# A nanobody against a Gemmatimonadaceae acyl-CoA thioesterase

Target, acyl-CoA thioesterase from a Gemmatimonadaceae bacterium: MRYAETDQMGVVYHANYLVWCEIGRTDFIRELGTPYAELEKENIALAVVDAKLRFHGAARYDDLIRVTTSLKEVRSRMITFDYLIEHAETGSRFVSASTTLASINRDSKPVSLPADLRRKLENALT

Starting nanobody, numbered sequentially along its chain: QVQLVETGGGLVQPGGSLRLSCTASGFTFSIYIRTWYRQAPGKQRELVAVIAASYNVTNYTDSVRGRFTISRDNTKNMVYLQMNSLKPEDTAVYYCNVYWLDSWGQGTQVTVSS

Modelled complex:
Amino acid sequence: MRYAETDQMGVVYHANYLVWCEIGRTDFIRELGTPYAELEKENIALAVVDAKLRFHGAARYDDLIRVTTSLKEVRSRMITFDYLIEHAETGSRFVSASTTLASINRDSKPVSLPADLRRKLENALT
Amino acid sequence: QVQLVETGGGLVQPGGSLRLSCTASGFTFSIYIRTWYRQAPGKQRELVAVIAASYNVTNYTDSVRGRFTISRDNTKNMVYLQMNSLKPEDTAVYYCNVYWLDSWGQGTQVTVSS
């Protein structure tokens, strides 16, 4: 994370914190070995059904951002993540956030998380 | 199977307008952050505009702010880029994408020339 994209950082501090949350959870799940491309190939998607943000301070244009994503809860068809969005160099806290995602099919109907993904998530719980 | 198709590019005079369209298939496009990028010859691909999955929350790179508008029609699985007051420096191939997808469509060429 040595050189974060300045243009991406420059869009951070309006309503773009949900963008950072999406990036964080996407990378978290990819690192578990089940990238979103694989889920979509199986006609499964993870859609946000709830989001909470708490603002602590404003990020500046060109700030380097660090997103720390933590898994909070896994249920049969839902996943909850927590996020901490900070200045990458100073550790100044900008936003704490939480999102709950539902596992859905292409008809937007709830479906169970794929078993392999659920197992990987349960193994990752802190 | 996963496909992104950009259309609407063309040759236009400075000060002109174009509207780009992006369609996607093989995945649930509307639940992700959608982004327009552009790449001029010999340059790196750069972010142009972003629209969040929920609400009409948008943002833009500074060089296009106030001139370009990103919008969406989730019922048609489409994203648009309305480009007004075009300048020669806007000449590029324009692409749409989502964060997790490592492949790109063909893009659509925009050329602004007097």

Every structure and binding effect described here was predicted by computation rather than measured.

(1) The combined binder swaps T28S, V57A, N59E and Y99L were predicted to hurt binding. In CDR1, S28 lost the threonine's hydrogen bonds to target E40. In CDR3, L99 reached only target I23, whereas the tyrosine had also covered target T26 and hydrogen-bonded to target D27. Closer CDR2 contacts with target H14 and N16 apparently did not compensate, and the binder shifted.

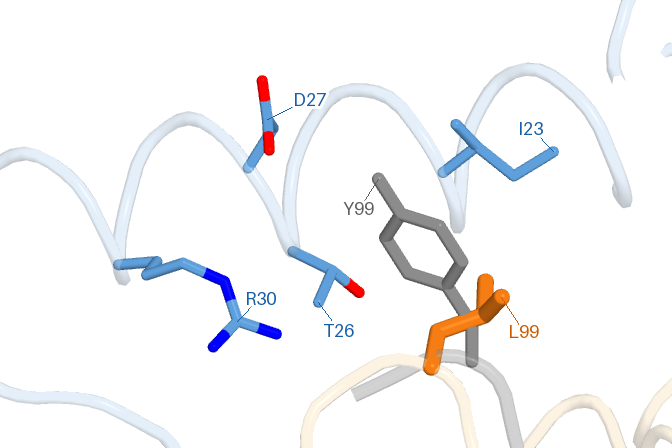
Y99L beside target I23, T26 and D27, with the old side chain gray, the new one orange and target residues blue. Each close-up shows one of several predicted models, with close polar atoms joined by dashes; a bond that most other predictions lack is treated as absent in the text.

(2) When T28F, Y32D, A52V and W100L were modeled, the complex was greatly destabilized, and no reliable binding geometry emerged. In the parent sequence, binder Y32 and W100 had both rested against target Y36 and E40. Removing both rings and placing a carboxylate near that glutamate were plausible causes.

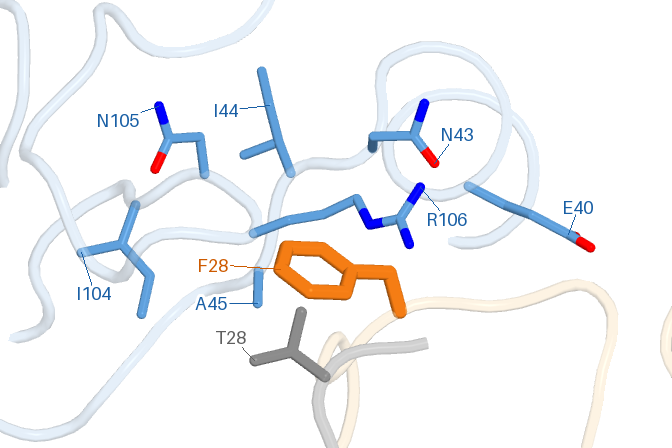
T28F beside target E40, N43 and R106.

(3) Versus the parent sequence, the Y99H variant was predicted to be the weaker binder. Histidine kept the hydrogen bond to target D27 and contact with target I23 and T26, but no longer lay against the aspartate. Binder T28 also lost its backbone bond to target E40, and I31 left target A47. Preserving the polar link at position 99 was evidently not enough.

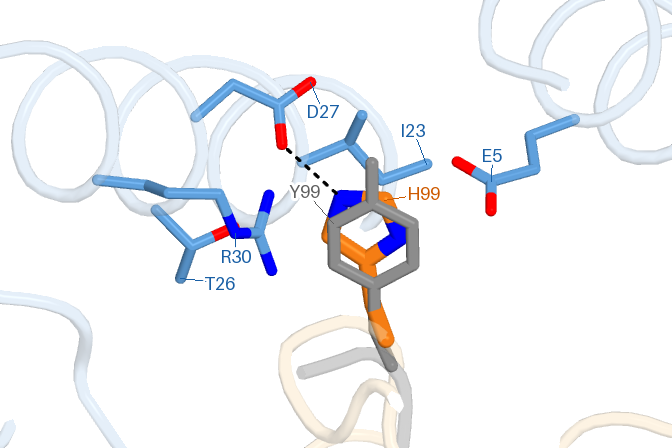
Y99H with target I23, T26 and D27.

(4) The expected effect of G26E, F27N, I33V and Y99I on affinity was strongly detrimental. The binder could not be placed reliably. The swaps removed aromatic rings that had met target E40 and I23, and trimmed the side chain against target V19, so lost packing may have contributed.

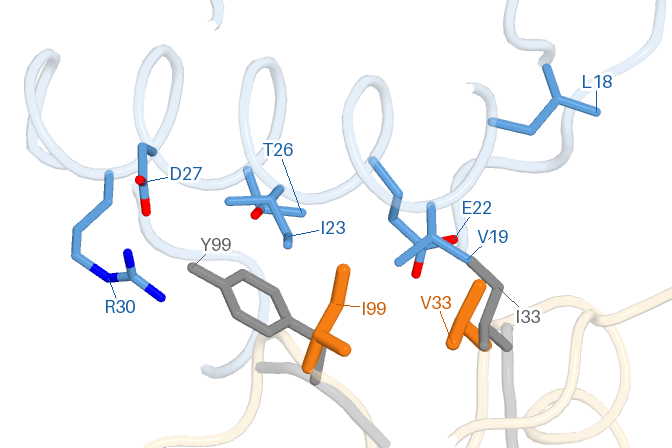
Y99I and I33V near target V19, E22 and I23.

(5) For the variant with F27Y, T28W, Y32H and V57D, computed binding showed a large loss relative to the parent sequence. Binder F27, T28 and Y32 had all converged on target E40. Changing them together may have disrupted that cluster, although the model was too uncertain to show new contacts.

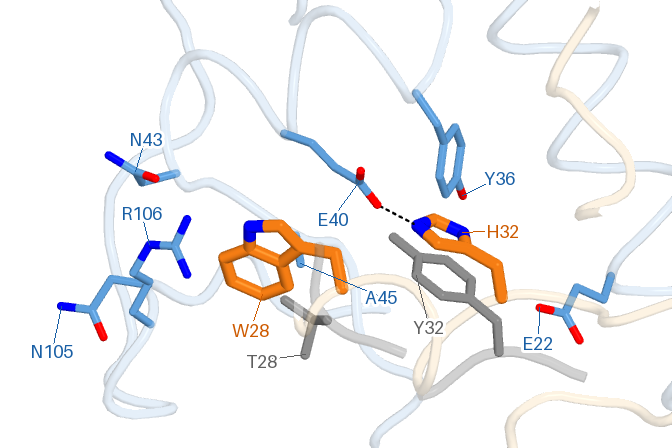
T28W and Y32H near target Y36, E40 and N43.

(6) The I33T swap was predicted to help binding. Threonine kept isoleucine's contact with target V19 and its backbone hydrogen bond to target E22, and added a side-chain bond to that glutamate. A branched residue bearing both a methyl and a hydroxyl seemed to suit this boundary between nonpolar and charged surface. This variant became the parent sequence.

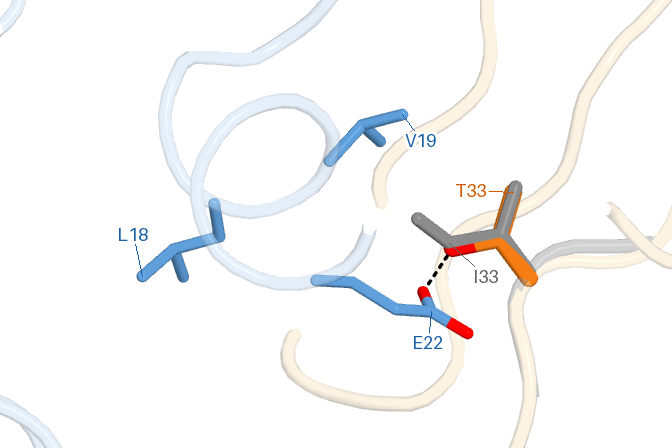
I33T beside target L18, V19 and E22.

(7) When I31S was modeled, the complex was destabilized. Isoleucine had sat against target A47, whereas serine only grazed target A45, L46, A47 and I104. The small polar side chain was probably a poor cover for this hydrophobic strand surface.

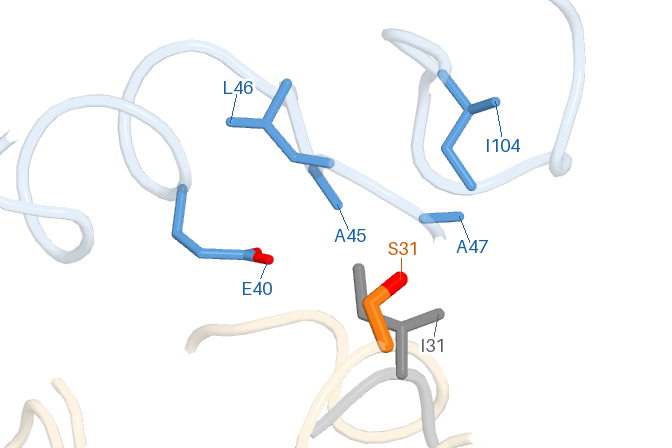
I31S facing target A45, L46, A47 and I104.

(8) The variant with I31S, Y32H, T33I and W100M was predicted to bind far more weakly than the parent sequence, and it had no dependable placement. It repeated the unfavorable serine, undid the threonine gain, and replaced both binder rings that had adjoined target Y36. The share of each swap could not be separated.

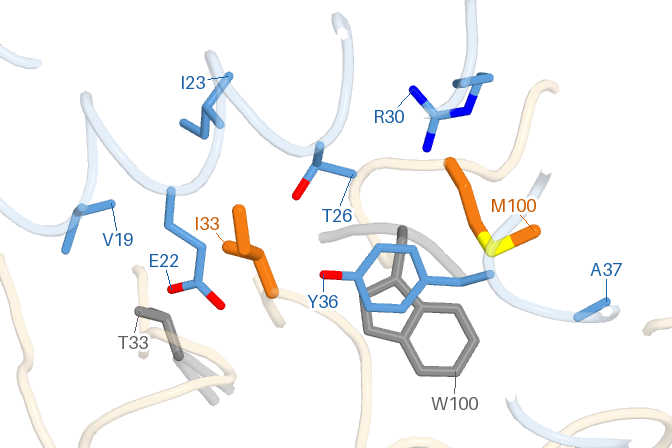
W100M and T33I near target V19, E22, R30 and Y36.

(9) The predicted effect of T28L, I31L, N59D and Y99D on affinity was severely detrimental. With no trustworthy complex, only the old contacts offered a clue. Aspartate at binder position 99 would have removed the ring against target I23 and brought a like charge toward target D27.

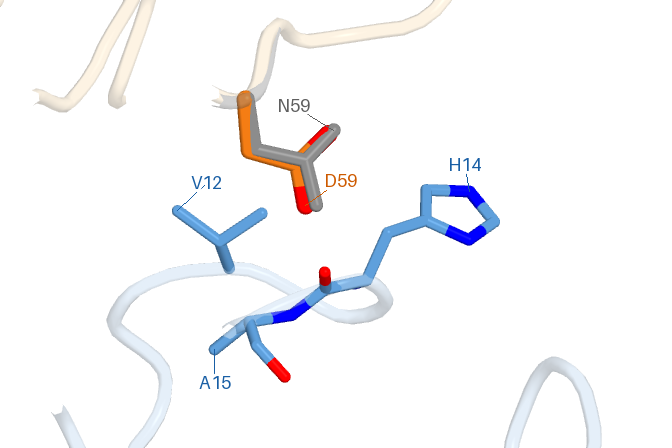
N59D laid onto the earlier design's pose, near target V12, H14 and A15.

(10) For G26P, T33G, Y55L and Y99W, modeled binding fell far below that of the parent sequence, and the geometry was unresolved. Glycine removed the hydroxyl that had bonded to target E22, while proline may have constrained the backbone that had bonded to target R106. Tryptophan at position 99 could not be judged separately.

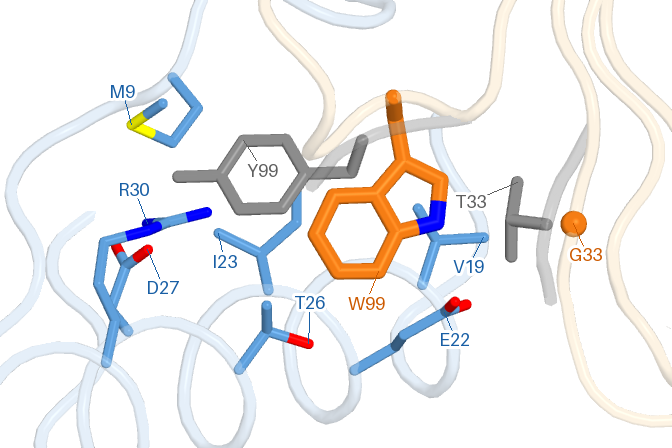
Y99W and T33G laid onto the earlier design's pose, near target V19, E22 and I23.

(11) Together, F27L, Y32Q, V57Y and Y99F were predicted to hurt binding badly. Binder L27 and Q32 merely brushed target E40, and G26 lost its bond to target R106. There were new contacts too: Y57 hydrogen-bonded to the backbone of target N16, and F99 moved toward target V19 and E22. The loss of the CDR1 rings may have outweighed these.

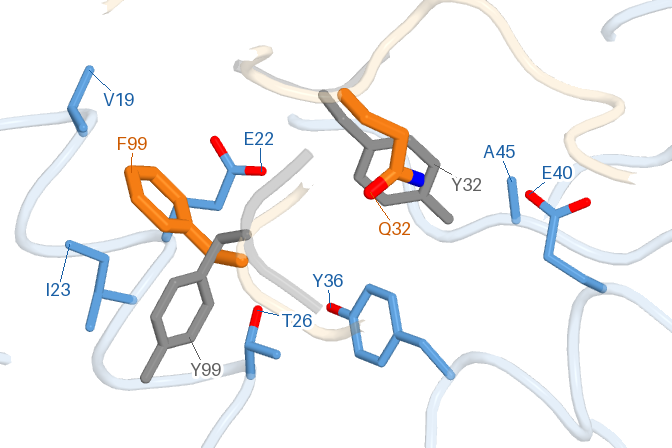
Y99F and Y32Q with target V19, E22, Y36 and E40.

(12) When Y32N was modeled alone, the complex was greatly destabilized. Tyrosine had lain against target Y36 and E40 and hydrogen-bonded to the latter, while asparagine offered only a bond to target E22. The binder shifted, losing backbone bonds from G26 and T28. The tyrosine therefore appeared to help position the whole loop.

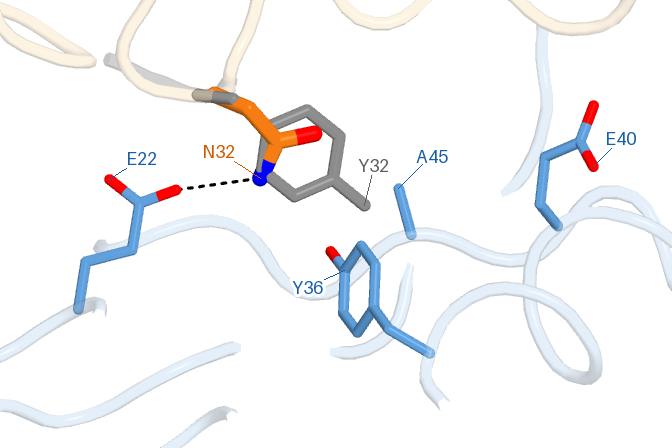
Y32N among target E22, Y36 and E40.

(13) Versus the parent sequence, the variant with G26T, F27W, V57E and Y99F was predicted to be the stronger binder. Binder T26 hydrogen-bonded to target E40, replacing glycine's link to target R106. The broad indole of W27 spread over target N43, I44, A45, N105 and R106 and hydrogen-bonded to N43. F99 gave up the bond to target D27 and settled against target V19, E22 and I23, while E57 made little contact. As the binder moved, Y32 exchanged target E40 for a hydrogen bond to the backbone of target L46. The tryptophan was a plausible contributor, but no swap was isolated, and all four entered the parent sequence.

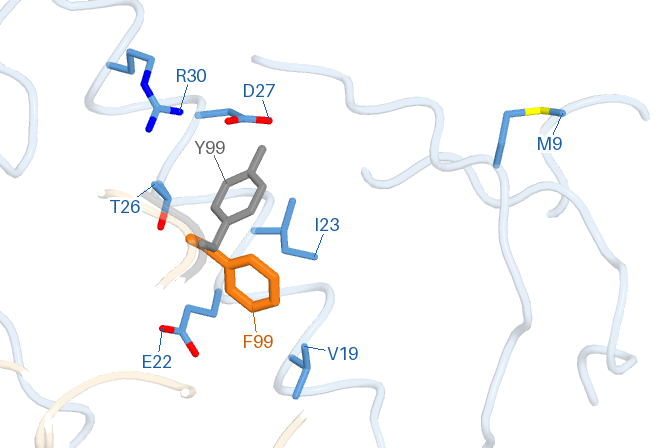
Y99F beside target V19, E22, I23 and D27.

(14) The expected effect of I31R, Y32F, A52Y and F99R on affinity was strongly detrimental, and no credible arrangement was found. Arginines replaced hydrophobic side chains that had covered target A45, A47, V19 and I23, where burying a charge would probably have been costly.

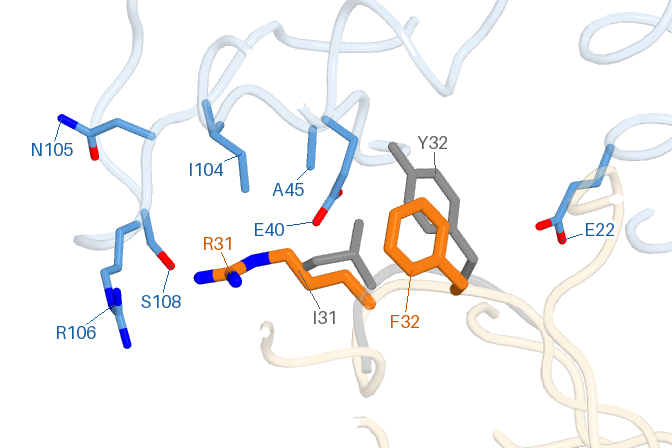
I31R and Y32F laid onto the earlier design's pose, near target E40, A45 and I104.

(15) For Y32F alone, computed binding showed a loss relative to the parent sequence. The ring still met target Y36 but could no longer hydrogen-bond to the backbone of target L46, and binder T28, I31 and F32 all lost contact with that strand. New contacts at target V11 did not make up the difference. The hydroxyl seemed to fasten CDR1 to the strand.

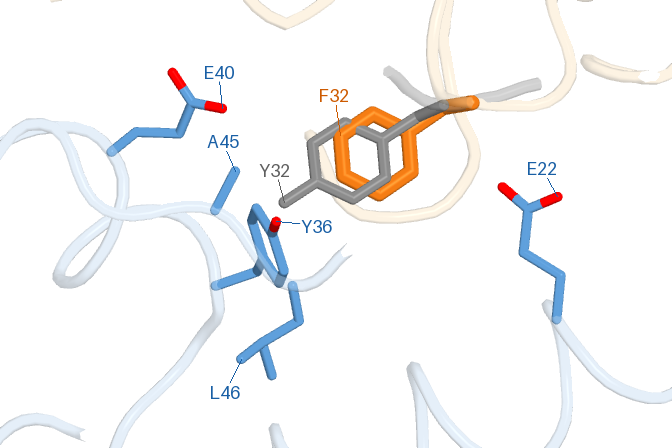
Y32F beside target Y36, A45 and L46.

(16) The V50Q swap was predicted to hurt binding. This CDR2 position only skimmed the target, near N16 before and V19 afterward, so its own contacts did not explain the result. The effect may have been indirect, since binder I31 and Y32 withdrew from target A45 and T28 no longer rested against target E40.

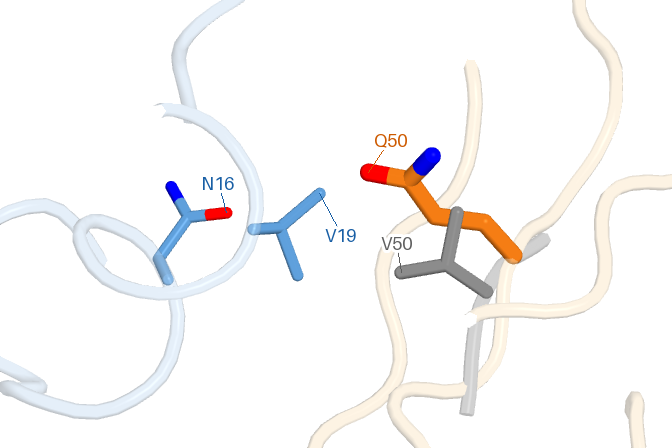
V50Q near target N16 and V19.

(17) When I31S was modeled in the newer parent sequence, the complex was greatly destabilized. Isoleucine had covered both target A45 and A47, which serine scarcely reached. The binder shifted, its N59 left target Y13 and N16, and its D62 lost a hydrogen bond to target Y61. The penalty exceeded that in variant 7, suggesting that this arrangement relied more on the isoleucine.

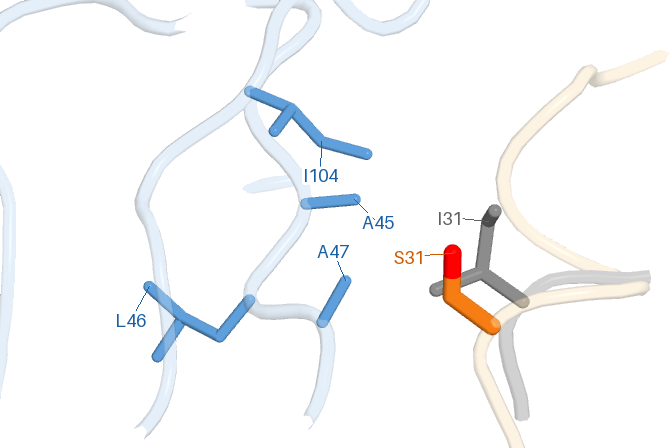
I31S with target A45, L46, A47 and I104.

The best design was variant 13, which carried G26T, F27W, I33T, V57E and Y99F and was predicted to bind far better than the starting nanobody: QVQLVETGGGLVQPGGSLRLSCTASTWTFSIYTRTWYRQAPGKQRELVAVIAASYNETNYTDSVRGRFTISRDNTKNMVYLQMNSLKPEDTAVYYCNVFWLDSWGQGTQVTVSS

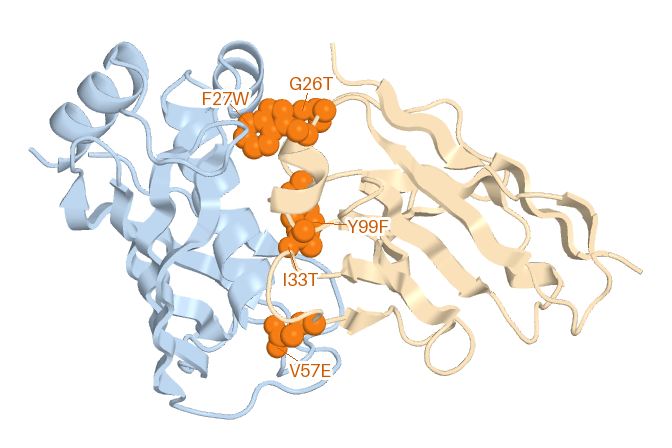
The final complex, with the target pale blue, the binder pale orange and side chains that differ from the start as orange spheres.

The predictions favored an interface led by CDR1. Single swaps supported a hydrophobic isoleucine at binder position 31 against target A45 and A47, a tyrosine at 32 with its ring on target Y36 and its hydroxyl at the target L46 backbone, and a threonine at 33 serving both target V19 and E22.

Binder T26 at target E40, W27 across the target loops around N43 and N105, and F99 on the helix bearing target V19 and I23 were favored only as a group, along with E57. Binder W100 against target Y36 and A37, and a salt bridge from D102 to target R30, extended the modeled interface, though neither was tested alone.

The predictions disfavored small polar residues at binder positions 31 and 32, loss of the Y32 hydroxyl, histidine at 99 and glutamine at 50. Aliphatic or charged residues at 99 appeared only in losing combinations, which gave weaker grounds for avoiding them.